# Sequence changes in a minibinder against an Aurunvirus virion structural protein

Our target was a virion structural protein from Aurunvirus, possibly a single domain of it.

Target sequence: MSIYPVNKFKSSIHPAISISASSPTVIWDDAEVDGVNSYGLVTSLICSNKTSTPRKYSLILEKNTTSGTNSAFLLYEVTIPANTAFEVIQGNKFVLKDGDRLKAYSDAVAGTTAGVVDVTISYVVHIPPSA

Starting binder sequence: GEFPAASFNFLRELRELAREAGLDVDLNDFLDFLIEKNAELKARLGTPEAVQEFMRENQAEIVREFLRRVRRRRRRQ

The predicted pose of the binder on its target:
């Protein structure tokens, strides 16, 4: 419990994300973002393609609503050029709240089932003072 | 040959169209709008694949629909 707001700088690395649209990798779900006034401010979301051919990448936002868990694609089959990284967040404040999850997946190199896109997400968790 | 079918990127589309319209928008409102829109489309179109195809084909129009709502709210109050 804190009588002052707390800001924590965090990052997580998700190597070889899922190649399955039906079972995407959860790249953000932070238990410290709990309650209506806590949030995660995403400062960087970098997707890197470590193969010699272009790869497609998809990013899903999932929210819990009063009618259940709903999702929408933020990015769908966006191309990351060969041997390079793509920064998803450019200038906008991307805020995640309690009950939100980010999920991602990519395509695969033909003839393989191994994931080939790595995702790094950097963010700040804001925790308001408790009673 | 040809490139694969066009992708969509709502974060870029919002940034570009909001800037073009001179509107300062709350990204969280847009994210809530997208979740609602996806649920509406799923109810109407029946499958996730149909929803994704609709989103791909209409991404700018979907963002413009959001921006029209933002513009209307500012004019009313």
């Amino acid at each position: 419990m804190s009588i002052y707001p707390v800001n924590k700088f965090k990052s997580s690395i998700h190597p070889a994300i899922s190649i399955s649209a039906s079972s995407p990798t959860v790249i953000w779900d932070d238990a410290e973002v709990d309650g209506v006034n806590s949030y995660g401010l995403v400062t960087s979301l970098i997707c890197s393609n470590k193969t010699s051919t272009p790869r497609k990448y998809s990013l899903i936002l999932e929210k819990n609503t009063t009618s259940g868990t709903n999702s929408a694609f933020l990015l769908y089959e966006v191309t990351i050029p060969a041997n390079t990284a793509f920064e998803v967040i450019q200038g906008n404040k991307f805020v995640l709240k309690d009950g939100d999850r980010l999920k991602a997946y990519s395509d695969a190199v033909a003839g393989t089932t191994a994931g080939v896109v790595d995702v790094t997400i950097s963010y700040v968790v804001h925790i308001p003072p408790s009673a | 040959g040809e490139f694969p079918a066009a992708s969509f990127n709502f974060l870029r589309e919002l940034r570009e169209l909001a800037r073009e319209a001179g509107l300062d928008v709350d990204l969280n409102d847009f994210l809530d709008f997208l979740i609602e829109k996806n649920a509406e489309l799923k109810a109407r179109l029946g499958t996730p694949e149909a929803v994704q195809e609709f989103m791909r084909e209409n991404q700018a129009e979907i963002v413009r629909e959001f921006l029209r709502r933002v513009r209307r709210r500012r004019r009313r109050q």

All structures here were computed, and the effect of each change was inferred from those predictions rather than measured.

## S7I

Let's begin with S7I, which was predicted to destabilize the complex severely. The binder's S7 sat in a loop, resting against target strand residues E77 and V78. With isoleucine there, no reliable binding arrangement emerged. Perhaps this spot had little room for a larger, branched side chain. We kept the starting design as the parent sequence.

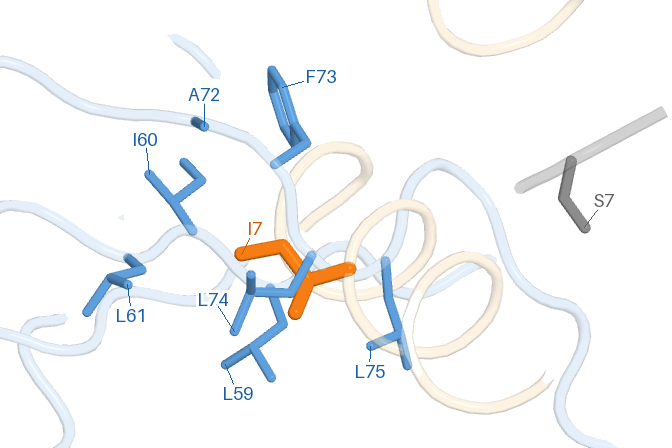
S7I overlaid on the earlier pose near target A72, F73, L74 and L75, with the old side chain gray, the new one orange and target residues blue. The close-ups each come from a single predicted structure, whose polar contacts are dashed; the text goes by what most predictions agree on, which may be fewer bonds.

## N38R

N38R was computed to be highly unfavorable. From the binder's second helix, N38 had hydrogen bonded to the backbone of target S71 and leaned on A72. The mutant could not be placed with confidence. Arginine can donate hydrogen bonds too, but it was probably too long to make this one.

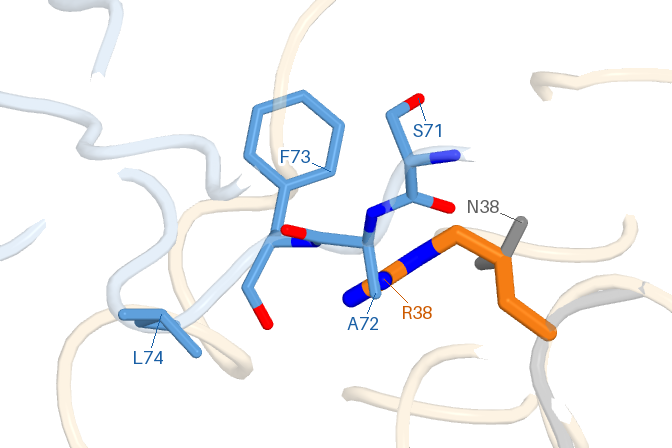
N38R overlaid on the earlier pose, with target S71, A72, F73 and L74.

## R15I

The R15I mutant was a far poorer predicted binder. R15, in the binder's first helix, only grazed target loop residues Q90 and N92, yet isoleucine left the pose uncertain. Such light contact hardly explains so large an effect.

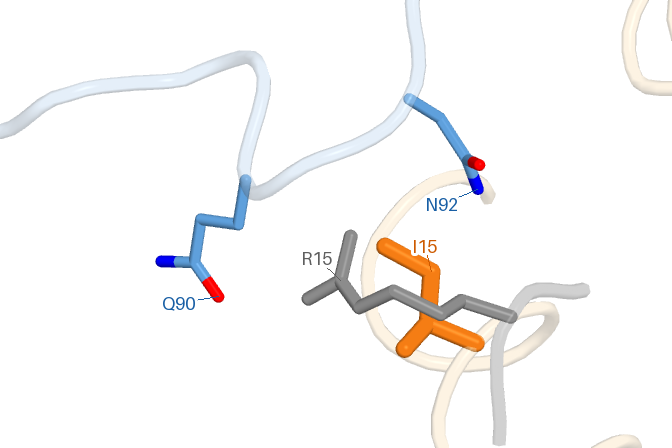
R15I beside target Q90 and N92.

## F8T

F8T was expected to reduce affinity sharply. The binder's loop residue F8 did two jobs: it lay against target F73 and Y76, and its backbone hydrogen bonded to that of Y76. Threonine gave no dependable pose. It can make the same backbone bond, so the likelier problem was a small, polar side chain facing aromatic rings.

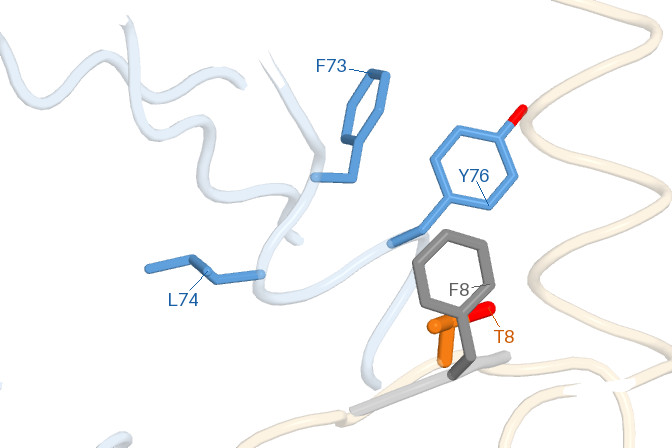
F8T with target F73, L74 and Y76.

## L41V

L41V was computed to be favorable. Neither leucine nor valine at this position in the second helix made lasting contact with the target, but the binder's L34 now settled against target A72. The smaller side chain may have let the helix sit a little differently. This mutant became the parent sequence.

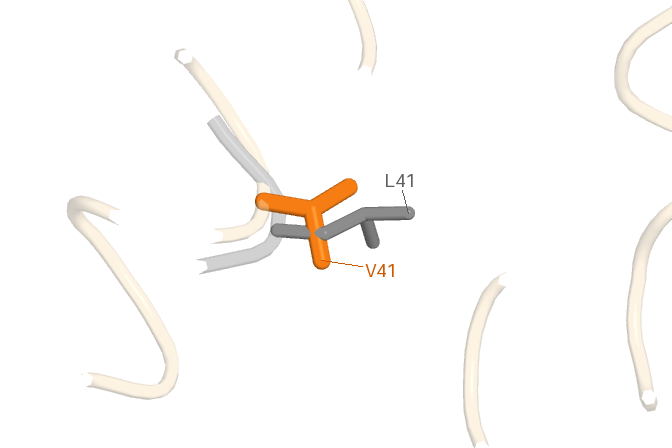
L41V, with no target residue close enough to be drawn.

## L34A

L34A was predicted to be very harmful. Where the binder's leucine had pressed on target A72, alanine merely brushed A72 and L74. Binder L11 picked up a contact with target F94, evidently too little to compensate. I would infer that position 34 needed leucine's reach.

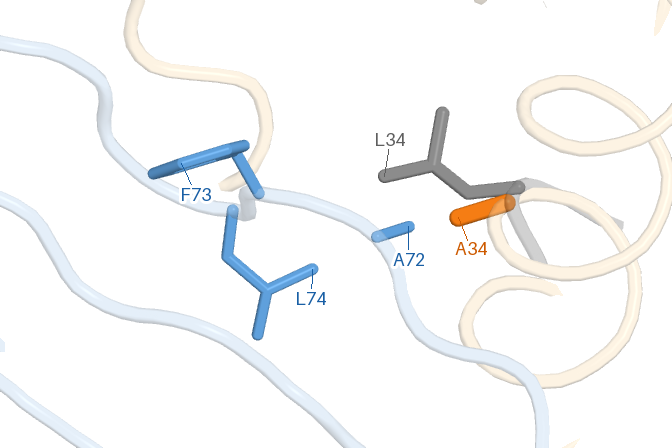
L34A with target A72, F73 and L74.

## F10M/A39F

Together, F10M/A39F were predicted to destabilize the complex greatly. F10, in the binder's first helix, had made a backbone hydrogen bond with target L74, while A39, in the second, had just skimmed target N70. The mutant had no trustworthy pose. With a ring removed at one site and added at another, we cannot assign the blame.

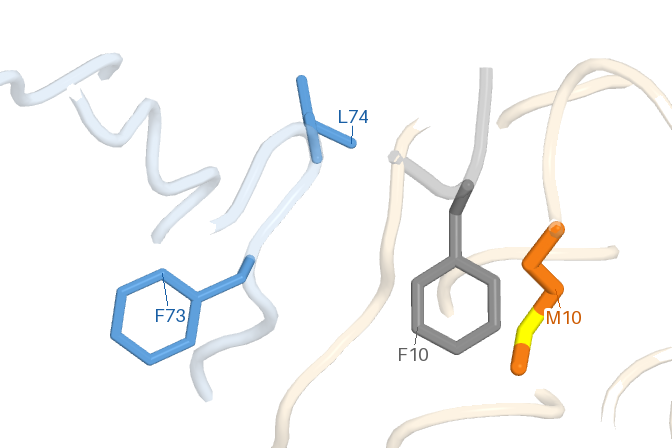
F10M, from the F10M/A39F mutant, with target F73 and L74.

## F3M

F3M was predicted to be harmless, with no clear benefit either. This binder loop position had no consistent target contact before or after. Elsewhere, binder L11 met target F94 and binder R15 bonded to the backbone of target Q90, while binder N28 lost a hydrogen bond to the backbone of target V95. Those shifts may have canceled out. The parent sequence kept F3.

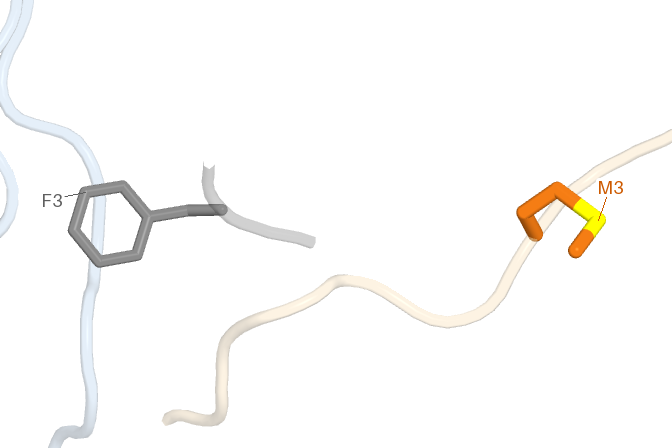
F3M, with the old binder overlaid on the new pose and no target residue near enough to draw.

## R15V

With R15V, affinity was expected to fall steeply. The binder's arginine had lightly touched target Q90, and valine lightly touched Q90 and N92, so the contacts again say little. But think back to isoleucine. Both replacements are hydrophobic and branch near the backbone, which may suit neither a helix nor this polar target loop.

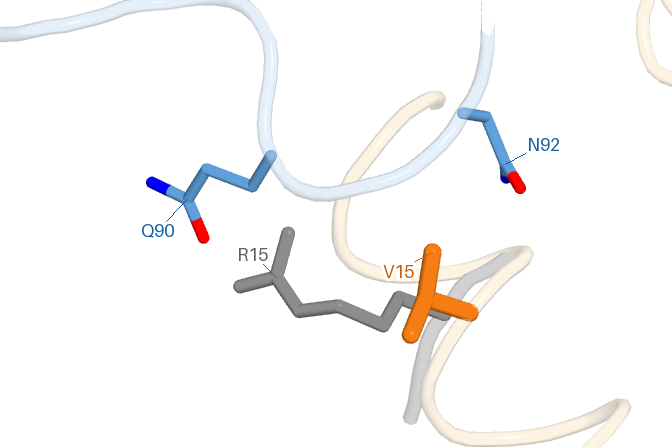
R15V beside target Q90 and N92.

## N9I

N9I was computed to be strongly unfavorable. The binder's N9 lay against target L75, so you might have thought a hydrophobic residue would fit, but the mutant found no convincing pose. Asparagine often caps the start of a helix, and it may have done so here, holding the neighboring backbone in position for the target strand.

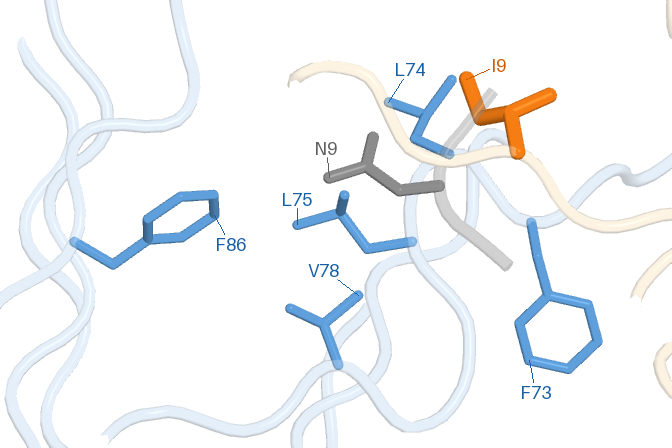
N9I with target F73, L74, L75, V78 and F86.

## F8R

F8R gave a much poorer predicted binder. With arginine in the binder's loop, there was no credible pose to preserve phenylalanine's packing on target F73 and Y76 or its backbone bond to Y76. Like the threonine result, this suggested that a polar side chain was out of place here.

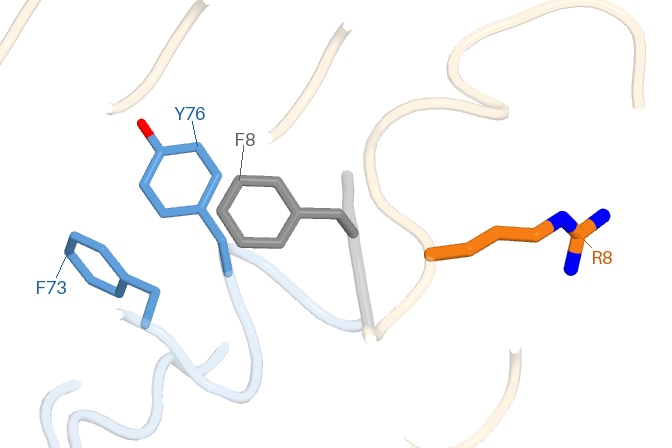
F8R overlaid on the earlier pose, with target F73 and Y76.

## I35W

I35W was predicted to be severely harmful. From the binder's second helix, I35 nestled among target L61, K63, N70, S71 and A72. Tryptophan left the placement of the binder in doubt, most likely because its broad, rigid ring could not fit a site that isoleucine already filled.

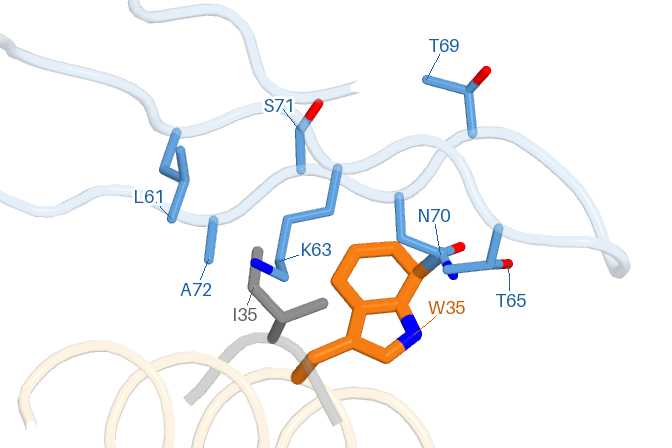
I35W with target L61, K63, N70, S71 and A72.

## L11I/L34V

The pair L11I/L34V was expected to reduce affinity substantially. In the binder's first helix, L11 had rested on target L75, whereas I11 made a backbone hydrogen bond to target N92. V34 scarcely reached target A72, and binder R15 gained a bond to the backbone of target Q90. The weakened contact at 34 echoed L34A, though either replacement could have contributed.

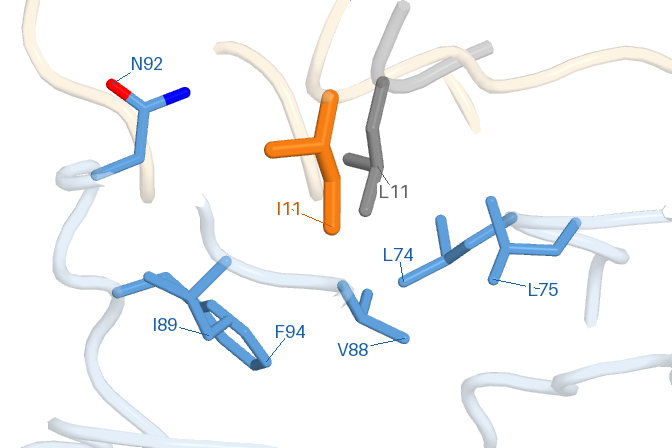
L11I, from the L11I/L34V mutant, with target L74, L75, V88, N92 and F94.

## F3Q

F3Q was computed to be essentially neutral. Like phenylalanine and methionine, glutamine at this binder position made no persistent contact with the target, which probably explains the tolerance. Our parent sequence still carried only L41V.

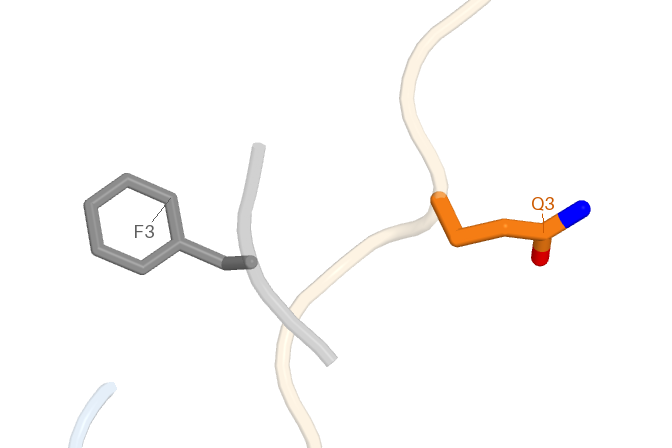
F3Q, with the old binder overlaid on the new pose and no target residue within drawing range.

## F8I/E16V

F8I/E16V was expected to enhance affinity. The binder's I8 kept both the backbone bond and the packing with target Y76, while giving up F73. Position 16, in the first helix, stayed clear of steady target contact as either residue. Set beside threonine and arginine, this suggested that position 8 needed a hydrophobic side chain, though not necessarily a ring. Neither replacement was tested alone, so neither can claim the gain. Both entered the parent sequence.

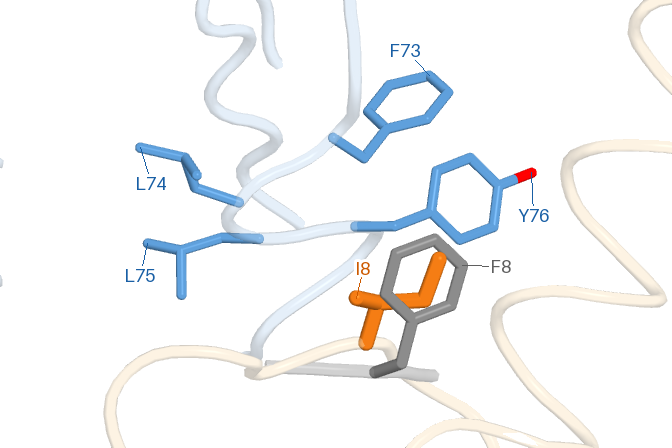
F8I, from the F8I/E16V mutant, with target F73, L74, L75 and Y76.

## L27N/A39F

L27N/A39F was a poorer predicted binder. L27, in the binder's second helix, had lain across target N92, K93 and F94. Asparagine still touched N92 and F94 and added hydrogen bonds to the backbones of N92 and K93. Binder F39 now pressed on target N70, and binder R15 contacted and hydrogen bonded to target Q90.

So new contacts were no guarantee. Burying a polar group costs its interactions with water, and that may have mattered at 27. But A39F had also been in the F10M/A39F mutant, so it remained a suspect. We retained neither.

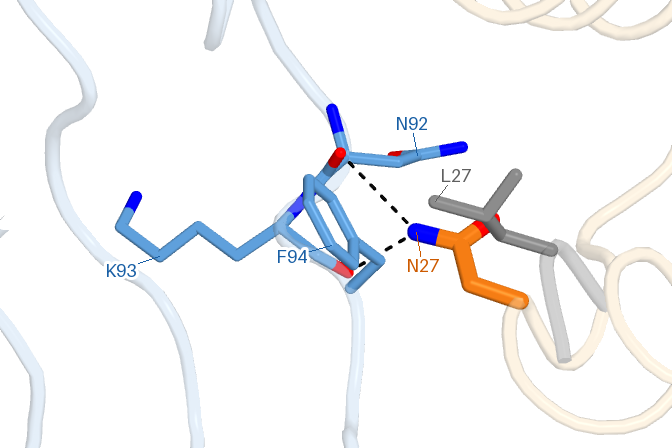
L27N, from the L27N/A39F mutant, with target N92, K93 and F94.

## L27F

L27F was predicted to stabilize the complex. The binder's phenylalanine met the same target residues as leucine, N92, K93 and F94, plausibly covering them with more nonpolar surface. Binder L11 also reached target V88, and binder N28 gained a hydrogen bond to the backbone of target K93. This replacement was carried forward.

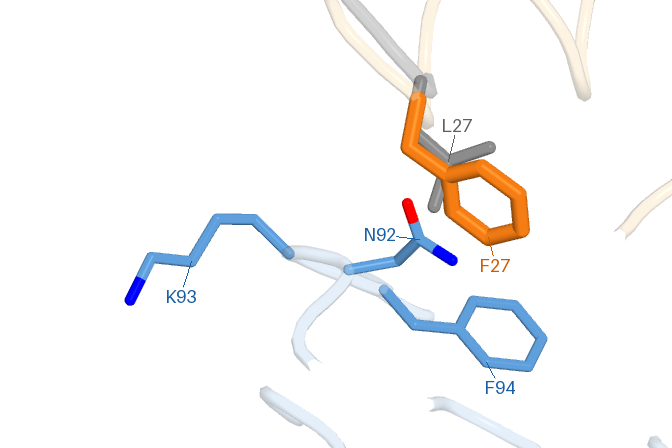
L27F with target N92, K93 and F94.

## What this target wants from a binder

The best design combined F8I/E16V/L27F/L41V. It was a far better predicted binder than the starting design, and its interface was modelled with confidence.

Final binder sequence: GEFPAASINFLRELRVLAREAGLDVDFNDFLDFLIEKNAEVKARLGTPEAVQEFMRENQAEIVREFLRRVRRRRRRQ

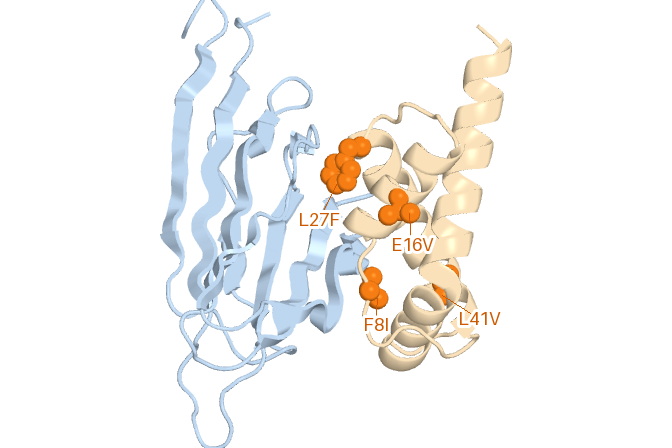
The final complex, with the target pale blue, the binder pale orange and the side chains that differ from the start as orange spheres.

So what should you take away? First, the predictions favored a binder segment running along the target's strand, with backbone hydrogen bonds from binder positions 8 and 10 to target Y76 and L74. They preferred a hydrophobic residue at 8, with serine at 7 and asparagine at 9 on either side.

Second, they favored a well-fitted hydrophobic face on the second helix: phenylalanine at 27 against target N92, K93 and F94, leucine at 34 on A72, and isoleucine at 35 between L61 and A72. Valine at 41 seemed to help indirectly. Binder L31, never varied, lay on target L61, L74 and F94, while binder L11 in the first helix covered L75 and V88.

Third, polar residues completed the modelled interface. The predictions favored keeping binder N38, bonded to the backbone of target S71, and binder R15, bonded to target Q90. Binder N28 bonded to the backbones of target K93 and V95, binder D32 formed a salt bridge with target K63, and binder Q52 bonded to target Y76, though none of these was varied.

Finally, the predictions argued against polar residues at binder position 8, branched hydrophobic ones at 7, 9 or 15, a shorter side chain at 34, and much larger ones at 35 or 38. Position 3 tolerated both replacements tried.